# Substitutions in a minibinder against 3-oxoacyl-[acyl-carrier protein] reductase

The target is 3-oxoacyl-[acyl-carrier protein] reductase.

Target sequence: MDLGLDDRTALVTGGAGRLGSEDARHLAAEGAEVAVLDVDTDGAERVVEEIEEDGGDAMAVTCDLTDREDVRETVGEVREATGGVDILVNNAGFVDAVSRVGDFDDELWDRDVELNLTGAYNITKEIFPEMRERGWGRVITMASIAGTHGSFGQLSYSTTKSGLVGFGKTLALEGATDGVTSNVLAPSIVVKELAEMDPETLEQFQPSFERVRQATPMEELGREDDVAPMVCYLASEQARYVTGQVIGITGGADLLST

Starting minibinder: HGYSSEEIKAALKKMRELFQKVADNLDGAKELKKFAKQVLKDNGKFGNDAPIFENYLDTHMERLKKAKEDGDEAEVKEILEEMQIAFIKLIFQ

Modelled complex:
Amino acid sequence: MDLGLDDRTALVTGGAGRLGSEDARHLAAEGAEVAVLDVDTDGAERVVEEIEEDGGDAMAVTCDLTDREDVRETVGEVREATGGVDILVNNAGFVDAVSRVGDFDDELWDRDVELNLTGAYNITKEIFPEMRERGWGRVITMASIAGTHGSFGQLSYSTTKSGLVGFGKTLALEGATDGVTSNVLAPSIVVKELAEMDPETLEQFQPSFERVRQATPMEELGREDDVAPMVCYLASEQARYVTGQVIGITGGADLLST
Amino acid sequence: HGYSSEEIKAALKKMRELFQKVADNLDGAKELKKFAKQVLKDNGKFGNDAPIFENYLDTHMERLKKAKEDGDEAEVKEILEEMQIAFIKLIFQ
Repeated sequence: MDLGLDDRTALVTGGAGRLGSEDARHLAAEGAEVAVLDVDTDGAERVVEEIEEDGGDAMAVTCDLTDREDVRETVGEVREATGGVDILVNNAGFVDAVSRVGDFDDELWDRDVELNLTGAYNITKEIFPEMRERGWGRVITMASIAGTHGSFGQLSYSTTKSGLVGFGKTLALEGATDGVTSNVLAPSIVVKELAEMDPETLEQFQPSFERVRQATPMEELGREDDVAPMVCYLASEQARYVTGQVIGITGGADLLST
Repeated sequence: HGYSSEEIKAALKKMRELFQKVADNLDGAKELKKFAKQVLKDNGKFGNDAPIFENYLDTHMERLKKAKEDGDEAEVKEILEEMQIAFIKLIFQ
């Protein structure tokens, strides 16, 4: 299927990370020009080099999403270089720590809220109005099964990922008459190296991850490239009637909550 | 940027060695914090957040010390698992 992303500009936040870089590579392979946004300058530049080696177009932009002036300047740079952002992938997130609520560090909670929620708000605020004005746009927001179902010990992470569900649905309603769609993806564990471990190795490595694998109806963990094709589809014109959705990429794990 | 497959293997091996030391006698706490700081620095996007993660580890080490003093083997296992999961997620960022 030709998704027709030629002539589109995508911006991927957290684009130097594992999932963000996979999204960026897939979008570029479908013909989009990709702005790889991260605070990790070297990582973003490496992703751009990989895309360019494969014949794609990309640029690296260093940006702290929690700094609103930095965000405005970065979006301005991307607009000047490309003509504007057509596809926004909200993927940036903070480190996901495990702790019970009574032992949770206040600063860890605050940082999750700041990066996962406020960061997504800051970048979206600078891009979404222009999408509406142009009459075309795609917002794809990375949540998690932890946000839709909760996850033991992940209080701040689960809270912020749940908040992104309401965020994505609200954008869908606001963009509906202007050719802008907004959807939320909720993956489970999608790490290639973990997915490739046999069950004995995974159990020995971390029993809780093997428990997730066994509880998943497909009896496998996911990979980054189980997510990126859905990002590409949702970014396409073909997905024009899909908006306001929360799509689990879980191997069925979201059906078996207790 | 992140770790290559070879760097991930090395980081996970180091993590297991350090967690074994912590499980055995708590002597590995400083080394574990140094390792966490290095992993955050290597990632490039979480280096300024190192104090937040160091405080997380301090909180868990205090819980672990108390659980060991109380002979609560189930709580010891749970605390170690919480920290191990956090480190794995850090390494795979």

All structures and binding outcomes described here are computed predictions, not measurements.

## Step 1: K to V at position 45, I to H at position 52

This pair is predicted to diminish binding, so the starting design remains the parent sequence. In binder helix 3, I52 rests against target E107, L108 and R111, and histidine loses E107. Loop position 45 makes no lasting contact with either side chain. Although binder F46 gains target D40, the likelier influence is a polar ring fitting less well than isoleucine.

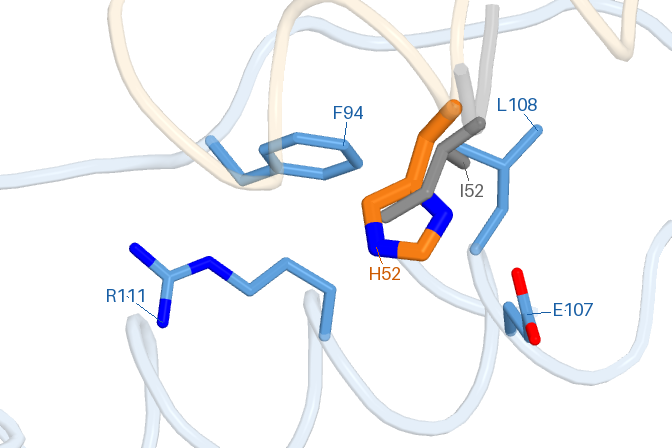
I to H at position 52 beside target F94, E107, L108 and R111, with the old side chain gray, the new one orange and target residues blue. Dashes in these pictures mark polar contacts in a single prediction; the discussion ignores those that don't recur across predictions.

## Step 2: I to Y at position 52, F to Y at position 92

Predicted affinity decreases, and both tyrosines are dropped. Binder Y52 trades target L108 for F94. Near the end of helix 4, binder Y92 keeps the phenylalanine's contacts with target R18, V191, E193 and L194. The added bulk or hydroxyl groups may be awkward to accommodate, but the contacts give no clear cause.

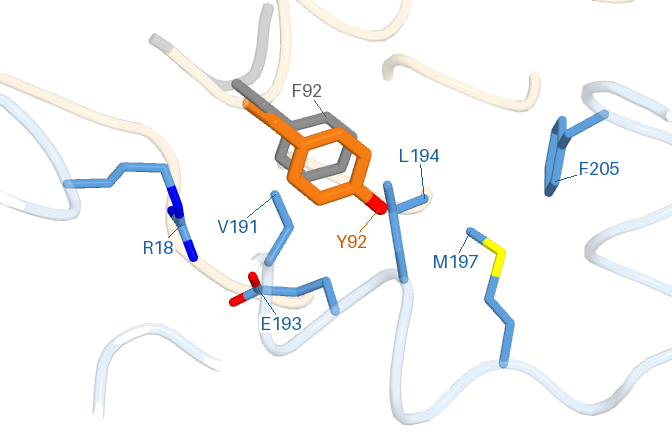
F to Y at position 92, among target R18, V191, E193 and L194.

## Step 3: G to K at position 44, E to L at position 82, K to T at position 89

Predicted affinity is about the same, and the parent sequence stands. Binder L82 gives up a salt bridge to target R100 and lies against V98, S99 and F152. Binder T89 exchanges the bridge to target D96 for contact with V95, while binder K44 forms a new bridge to target D42. The gains plausibly offset the losses.

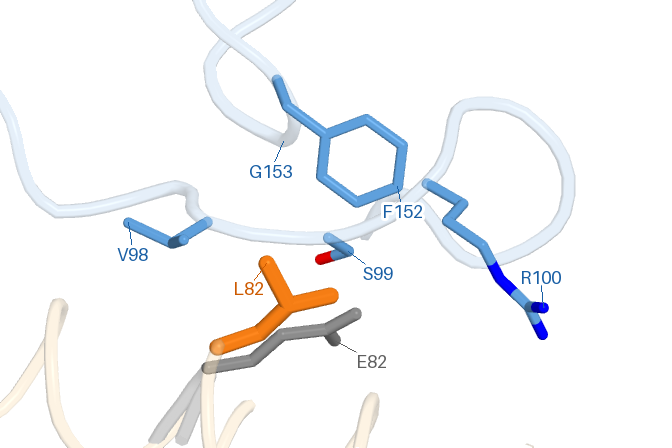
E to L at position 82, near target V98, S99, R100 and F152.

## Step 4: R to V at position 63, Q to R at position 84

These substitutions leave predicted binding essentially unchanged, and neither is kept. Binder R63 pairs with target D103 but also sits near the positive R100, so valine probably removes an attraction and a repulsion together. Binder R84 adds a hydrogen bond to target Q206, with no evident net benefit.

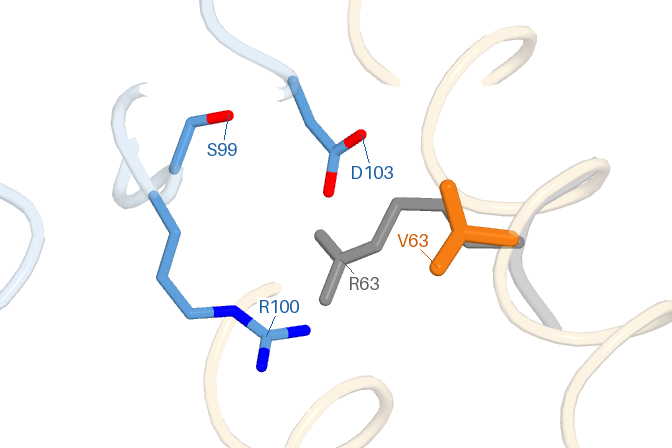
R to V at position 63, beside target S99, R100 and D103.

## Step 5: L to I at position 12, I to L at position 52, E to K at position 81

Predicted affinity holds level, so the parent sequence is retained. Binder I12 still meets target F205, and binder L52 keeps target E107 and R111 while losing L108. Binder K81 forfeits the salt bridge to target R211. New hydrogen bonds from binder N55 and H60 to target D105 and S99 may compensate, or that bridge may contribute little.

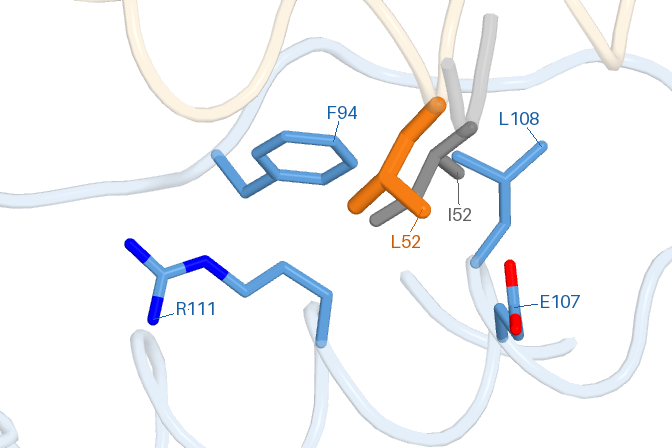
I to L at position 52, against target F94, E107, L108 and R111.

## Step 6: R to H at position 63, E to W at position 75, K to E at position 89

Together these are predicted to diminish binding and are discarded. Each removes a salt bridge, to target D103, R100 and D96 respectively, and binder E82 also loses its bridge to target R100. The tryptophan finds no stable partner, and binder E89 puts negative charge beside target D96. Poorer charge matching is the likely cause, though no single substitution can be blamed.

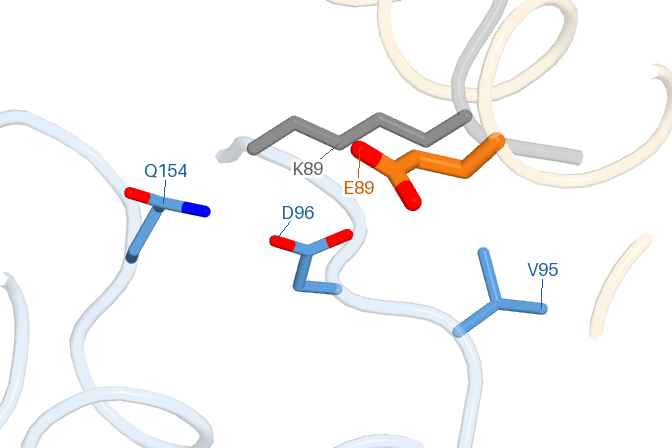
K to E at position 89, near target V95, D96 and Q154.

## Step 7: T to D at position 59, I to G at position 85

Predicted affinity decreases relative to the parent sequence, which stays. Binder I85 fills the space among target V98, Q206 and F209, whereas glycine only grazes Q206 and generally destabilizes helices. Binder D59 replaces a hydrogen bond to target D105 with a close approach of two carboxylates. Either change could account for the loss.

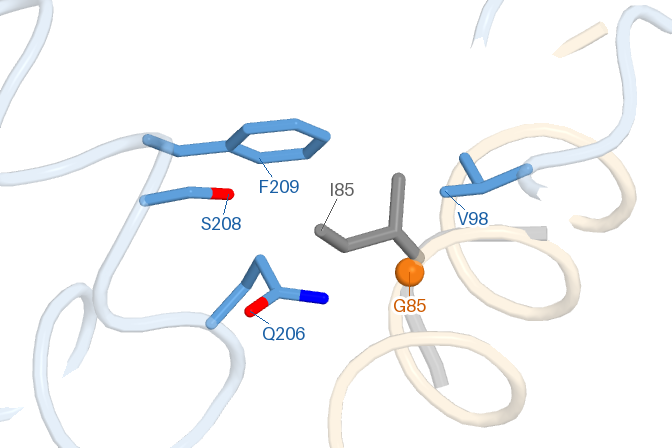
I to G at position 85, among target V98, Q206, S208 and F209.

## Step 8: E to D at position 75, E to W at position 78

There is little change in predicted binding, and the pair is not adopted. The shorter binder D75 still reaches target R100. Binder W78 settles against target F152, while binder H60 loses its hydrogen bond to the backbone of target V98. The extra aromatic surface seems to buy little overall.

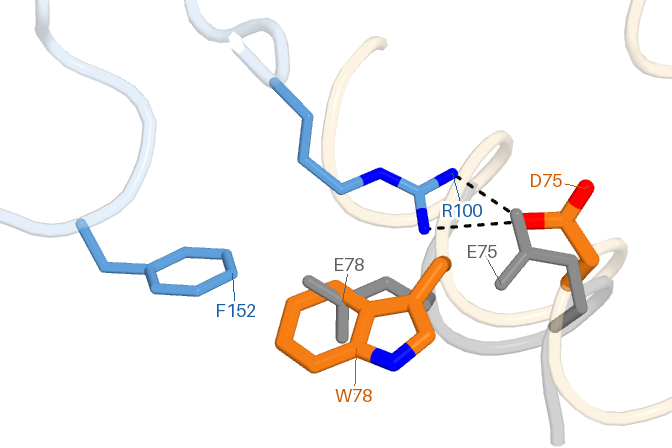
E to W at position 78 and E to D at position 75, with target R100 and F152.

## Step 9: T to N at position 59, A to S at position 86

This pair is predicted to boost binding, and both substitutions enter the parent sequence. Binder A86 only brushes the target loop from D96 to V98; serine sits against A97 and hydrogen bonds to the V98 backbone, which binder H60 releases. Binder N59 preserves the hydrogen bond to target D105 but loses contact with D103. A small hydroxyl satisfying the loop backbone is an attractive explanation, although the serine is not tested alone.

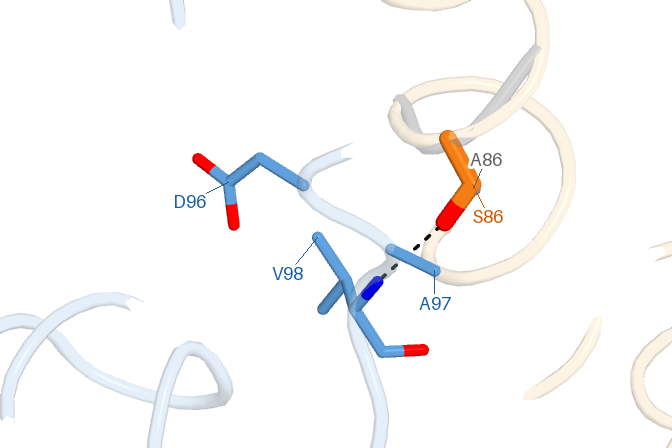
A to S at position 86, beside target D96, A97 and V98.

## Step 10: E to A at position 78, E to Y at position 81

Predicted affinity roughly matches that of the new parent sequence, and neither change is carried forward. Binder position 78 is marginal to the interface before and after. Binder Y81 replaces the salt bridge to target R211 with packing against S208, again suggesting that this bridge is dispensable.

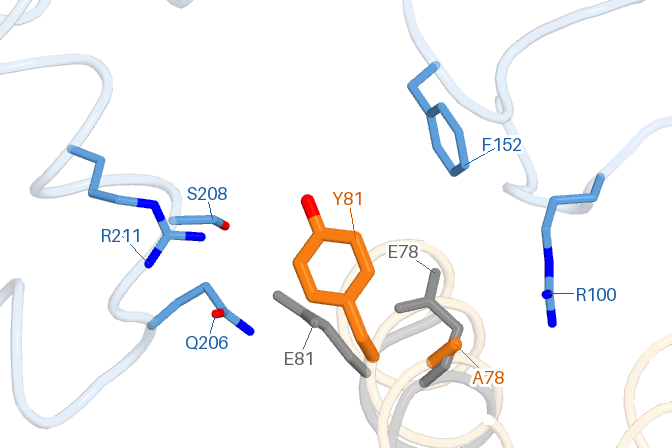
E to Y at position 81 and E to A at position 78, near target R100, F152, S208 and R211.

## Step 11: N to F at position 43, F to E at position 92

Here predicted affinity decreases, and the variant is set aside. Binder position 43 only skims target D40 either way. Binder F92 spans target R18, V191, E193 and L194, while glutamate retains just V191. A carboxylate is probably unwelcome on this partly hydrophobic patch next to target E193.

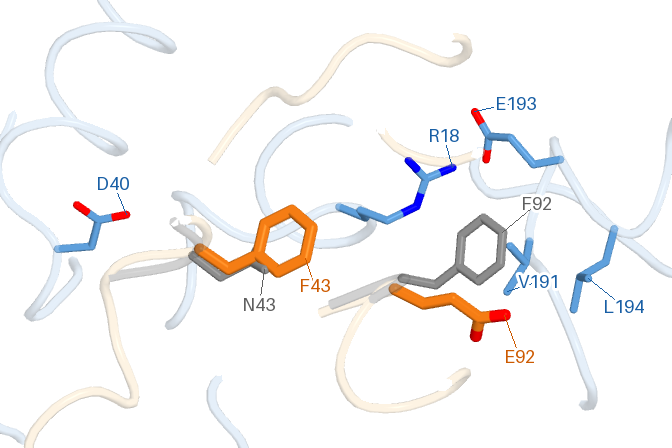
F to E at position 92 and N to F at position 43, with target R18, D40, V191, E193 and L194.

## Step 12: K to N at position 89, F to L at position 92

Predicted binding stays about even, leaving the parent sequence in place. Binder N89 swaps the salt bridge with target D96 for a hydrogen bond to its backbone. Binder L92 keeps the hydrophobic partners, target V191 and L194, so an aromatic ring appears unnecessary there.

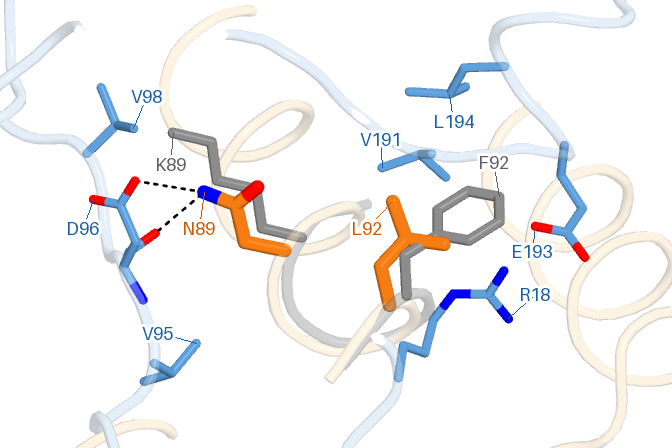
F to L at position 92 and K to N at position 89, near target V95, D96, V191 and L194.

## Step 13: Y to P at position 56, R to Y at position 63, F to K at position 92

This combination is predicted to diminish binding sharply and is rejected. The variant cannot be placed reliably on the target, so its contacts are unknown. In the parent sequence, binder Y56 lies against target A97, V98 and L108 and hydrogen bonds to the V98 backbone. Proline would remove that side chain and could distort helix 3. Losing the bridge to target D103 and bringing lysine toward target V191 may add to the damage.

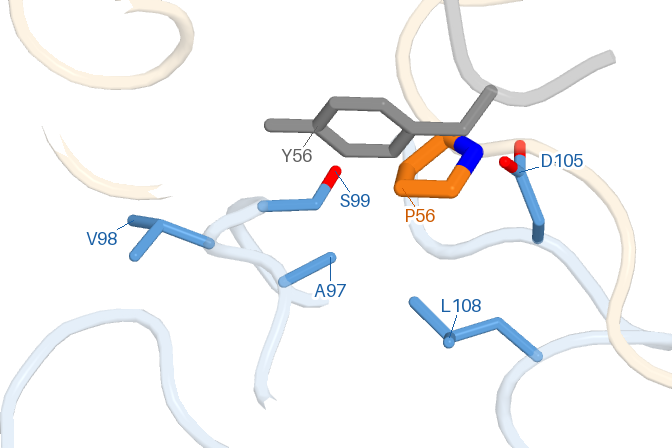
Y to P at position 56, laid onto the parent sequence's pose beside target A97, V98, S99, D105 and L108.

## Step 14: G to A at position 2, K to Y at position 9, F to V at position 92

Predicted affinity increases, and all three substitutions join the parent sequence. Binder A2 rests on target G17 and R18, where glycine had only brushed A16. In helix 1, binder Y9 reaches target E193 and M197, replacing a lysine with no lasting contact. Binder R16 and Q84 also gain hydrogen bonds to target Q204 and Q206.

Binder V92 touches only target V191, as glutamate did, which suggests that charge mattered more than lost packing in step 11. The new N-terminal contacts may drive the gain, but the three contributions cannot be separated.

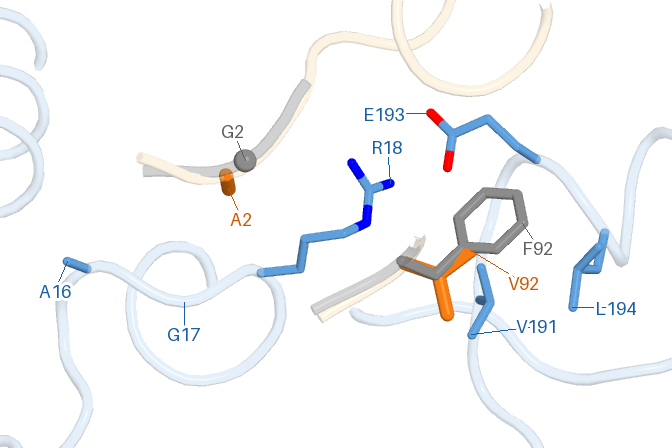
F to V at position 92 and G to A at position 2, with target A16, G17, R18 and V191.

## Step 15: R to Y at position 16, F to S at position 53, K to L at position 89

These changes are predicted to diminish binding, and none is kept. Binder Y16 lies along target Q204 and F205 but loses the hydrogen bond to Q204. Binder S53 leaves target V95 to bond with D105, and binder L89 meets target V95 instead of bridging to D96. Binder D49 and I52 lose contacts too, so removing the phenylalanine may unsettle helix 3.

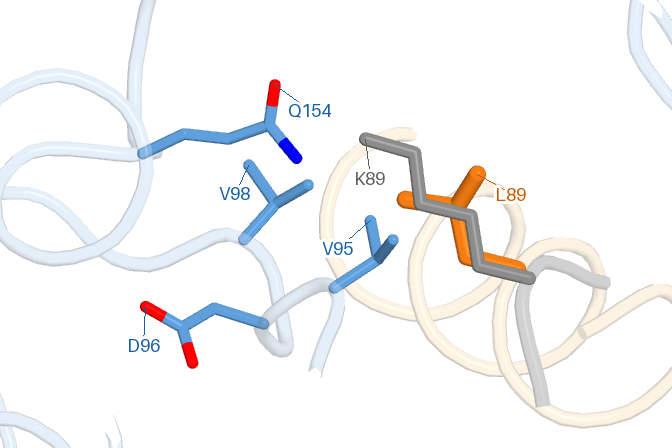
K to L at position 89, beside target V95, D96, V98 and Q154.

## Step 16: L to A at position 12, N to L at position 43

Predicted affinity decreases, so the parent sequence is unchanged. Binder A12 still touches target F205, and binder L43 remains peripheral to target D40. However, binder I8, Y9 and R16 gain contacts with target F205, while binder H1, A2 and S5 lose interactions. Helix 1 may be shifting to make up for the smaller side chain.

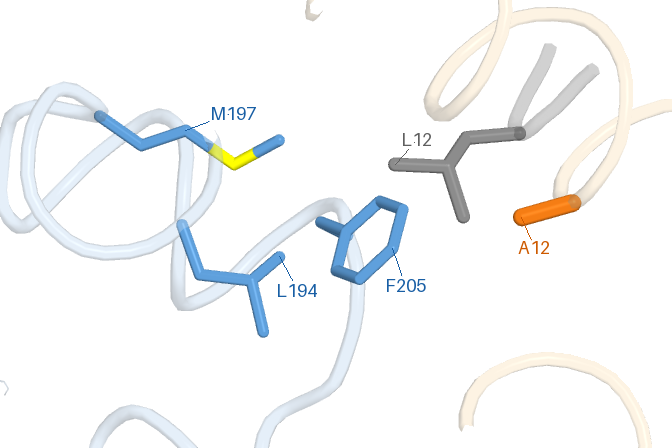
L to A at position 12, near target L194, M197 and F205.

## Step 17: L to S at position 12, E to K at position 78

The pair is predicted to diminish binding and is dropped. Binder S12 stays against target F205, but offers the ring a small polar group, and binder A2, Y9 and R16 each lose an interaction. Binder K78 brings positive charge close to target R100. Repulsion may contribute, though the resemblance to step 16 suggests that position 12 needs hydrophobic bulk.

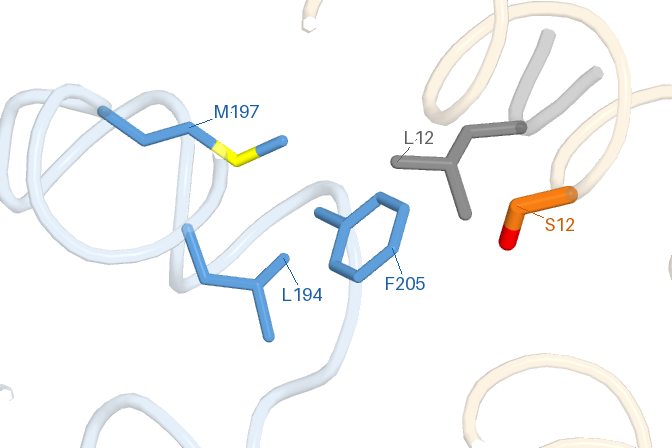
L to S at position 12, near target L194, M197 and F205.

## The substitutions carried forward

The best design comes from step 14, and its predicted affinity is far higher than that of the starting design. It carries G to A at position 2, K to Y at position 9, T to N at position 59, A to S at position 86 and F to V at position 92, and its interface is modelled with confidence.

Final minibinder: HAYSSEEIYAALKKMRELFQKVADNLDGAKELKKFAKQVLKDNGKFGNDAPIFENYLDNHMERLKKAKEDGDEAEVKEILEEMQISFIKLIVQ

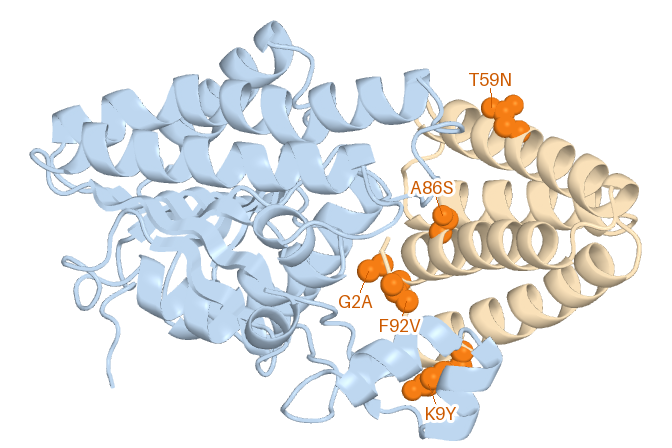
The final complex, with the target pale blue, the binder pale orange and side chains that differ from the start as orange spheres.

## What this target wants from a binder

The predictions favor a close fit to the target loop from F94 to V98, supplied by hydrophobic binder I52, F53 and I85, with Y56 and S86 hydrogen bonding to the loop's backbone. Nearby, binder position 59 suits a neutral hydrogen bond partner for target D105.

They also favor an engaged binder N terminus: alanine at position 2 against target G17 and R18, tyrosine at 9 against target E193 and M197, and leucine or isoleucine at 12 against target F205. Binder position 92 accepts valine, leucine or phenylalanine over target V191.

Around these sites, the favored design places acids at binder positions 75 and 82 near target R100, and bases at 63 and 89 near target D103 and D96. Individual salt bridges appear exchangeable for other contacts.

The predictions disfavor introducing like charges near target D96, R100 or D105, charged side chains at binder position 92, polar rings at 52, small residues at 12 or 53, and proline or glycine at the helical contacts 56 and 85. Because every step combines substitutions, each of these preferences remains an inference.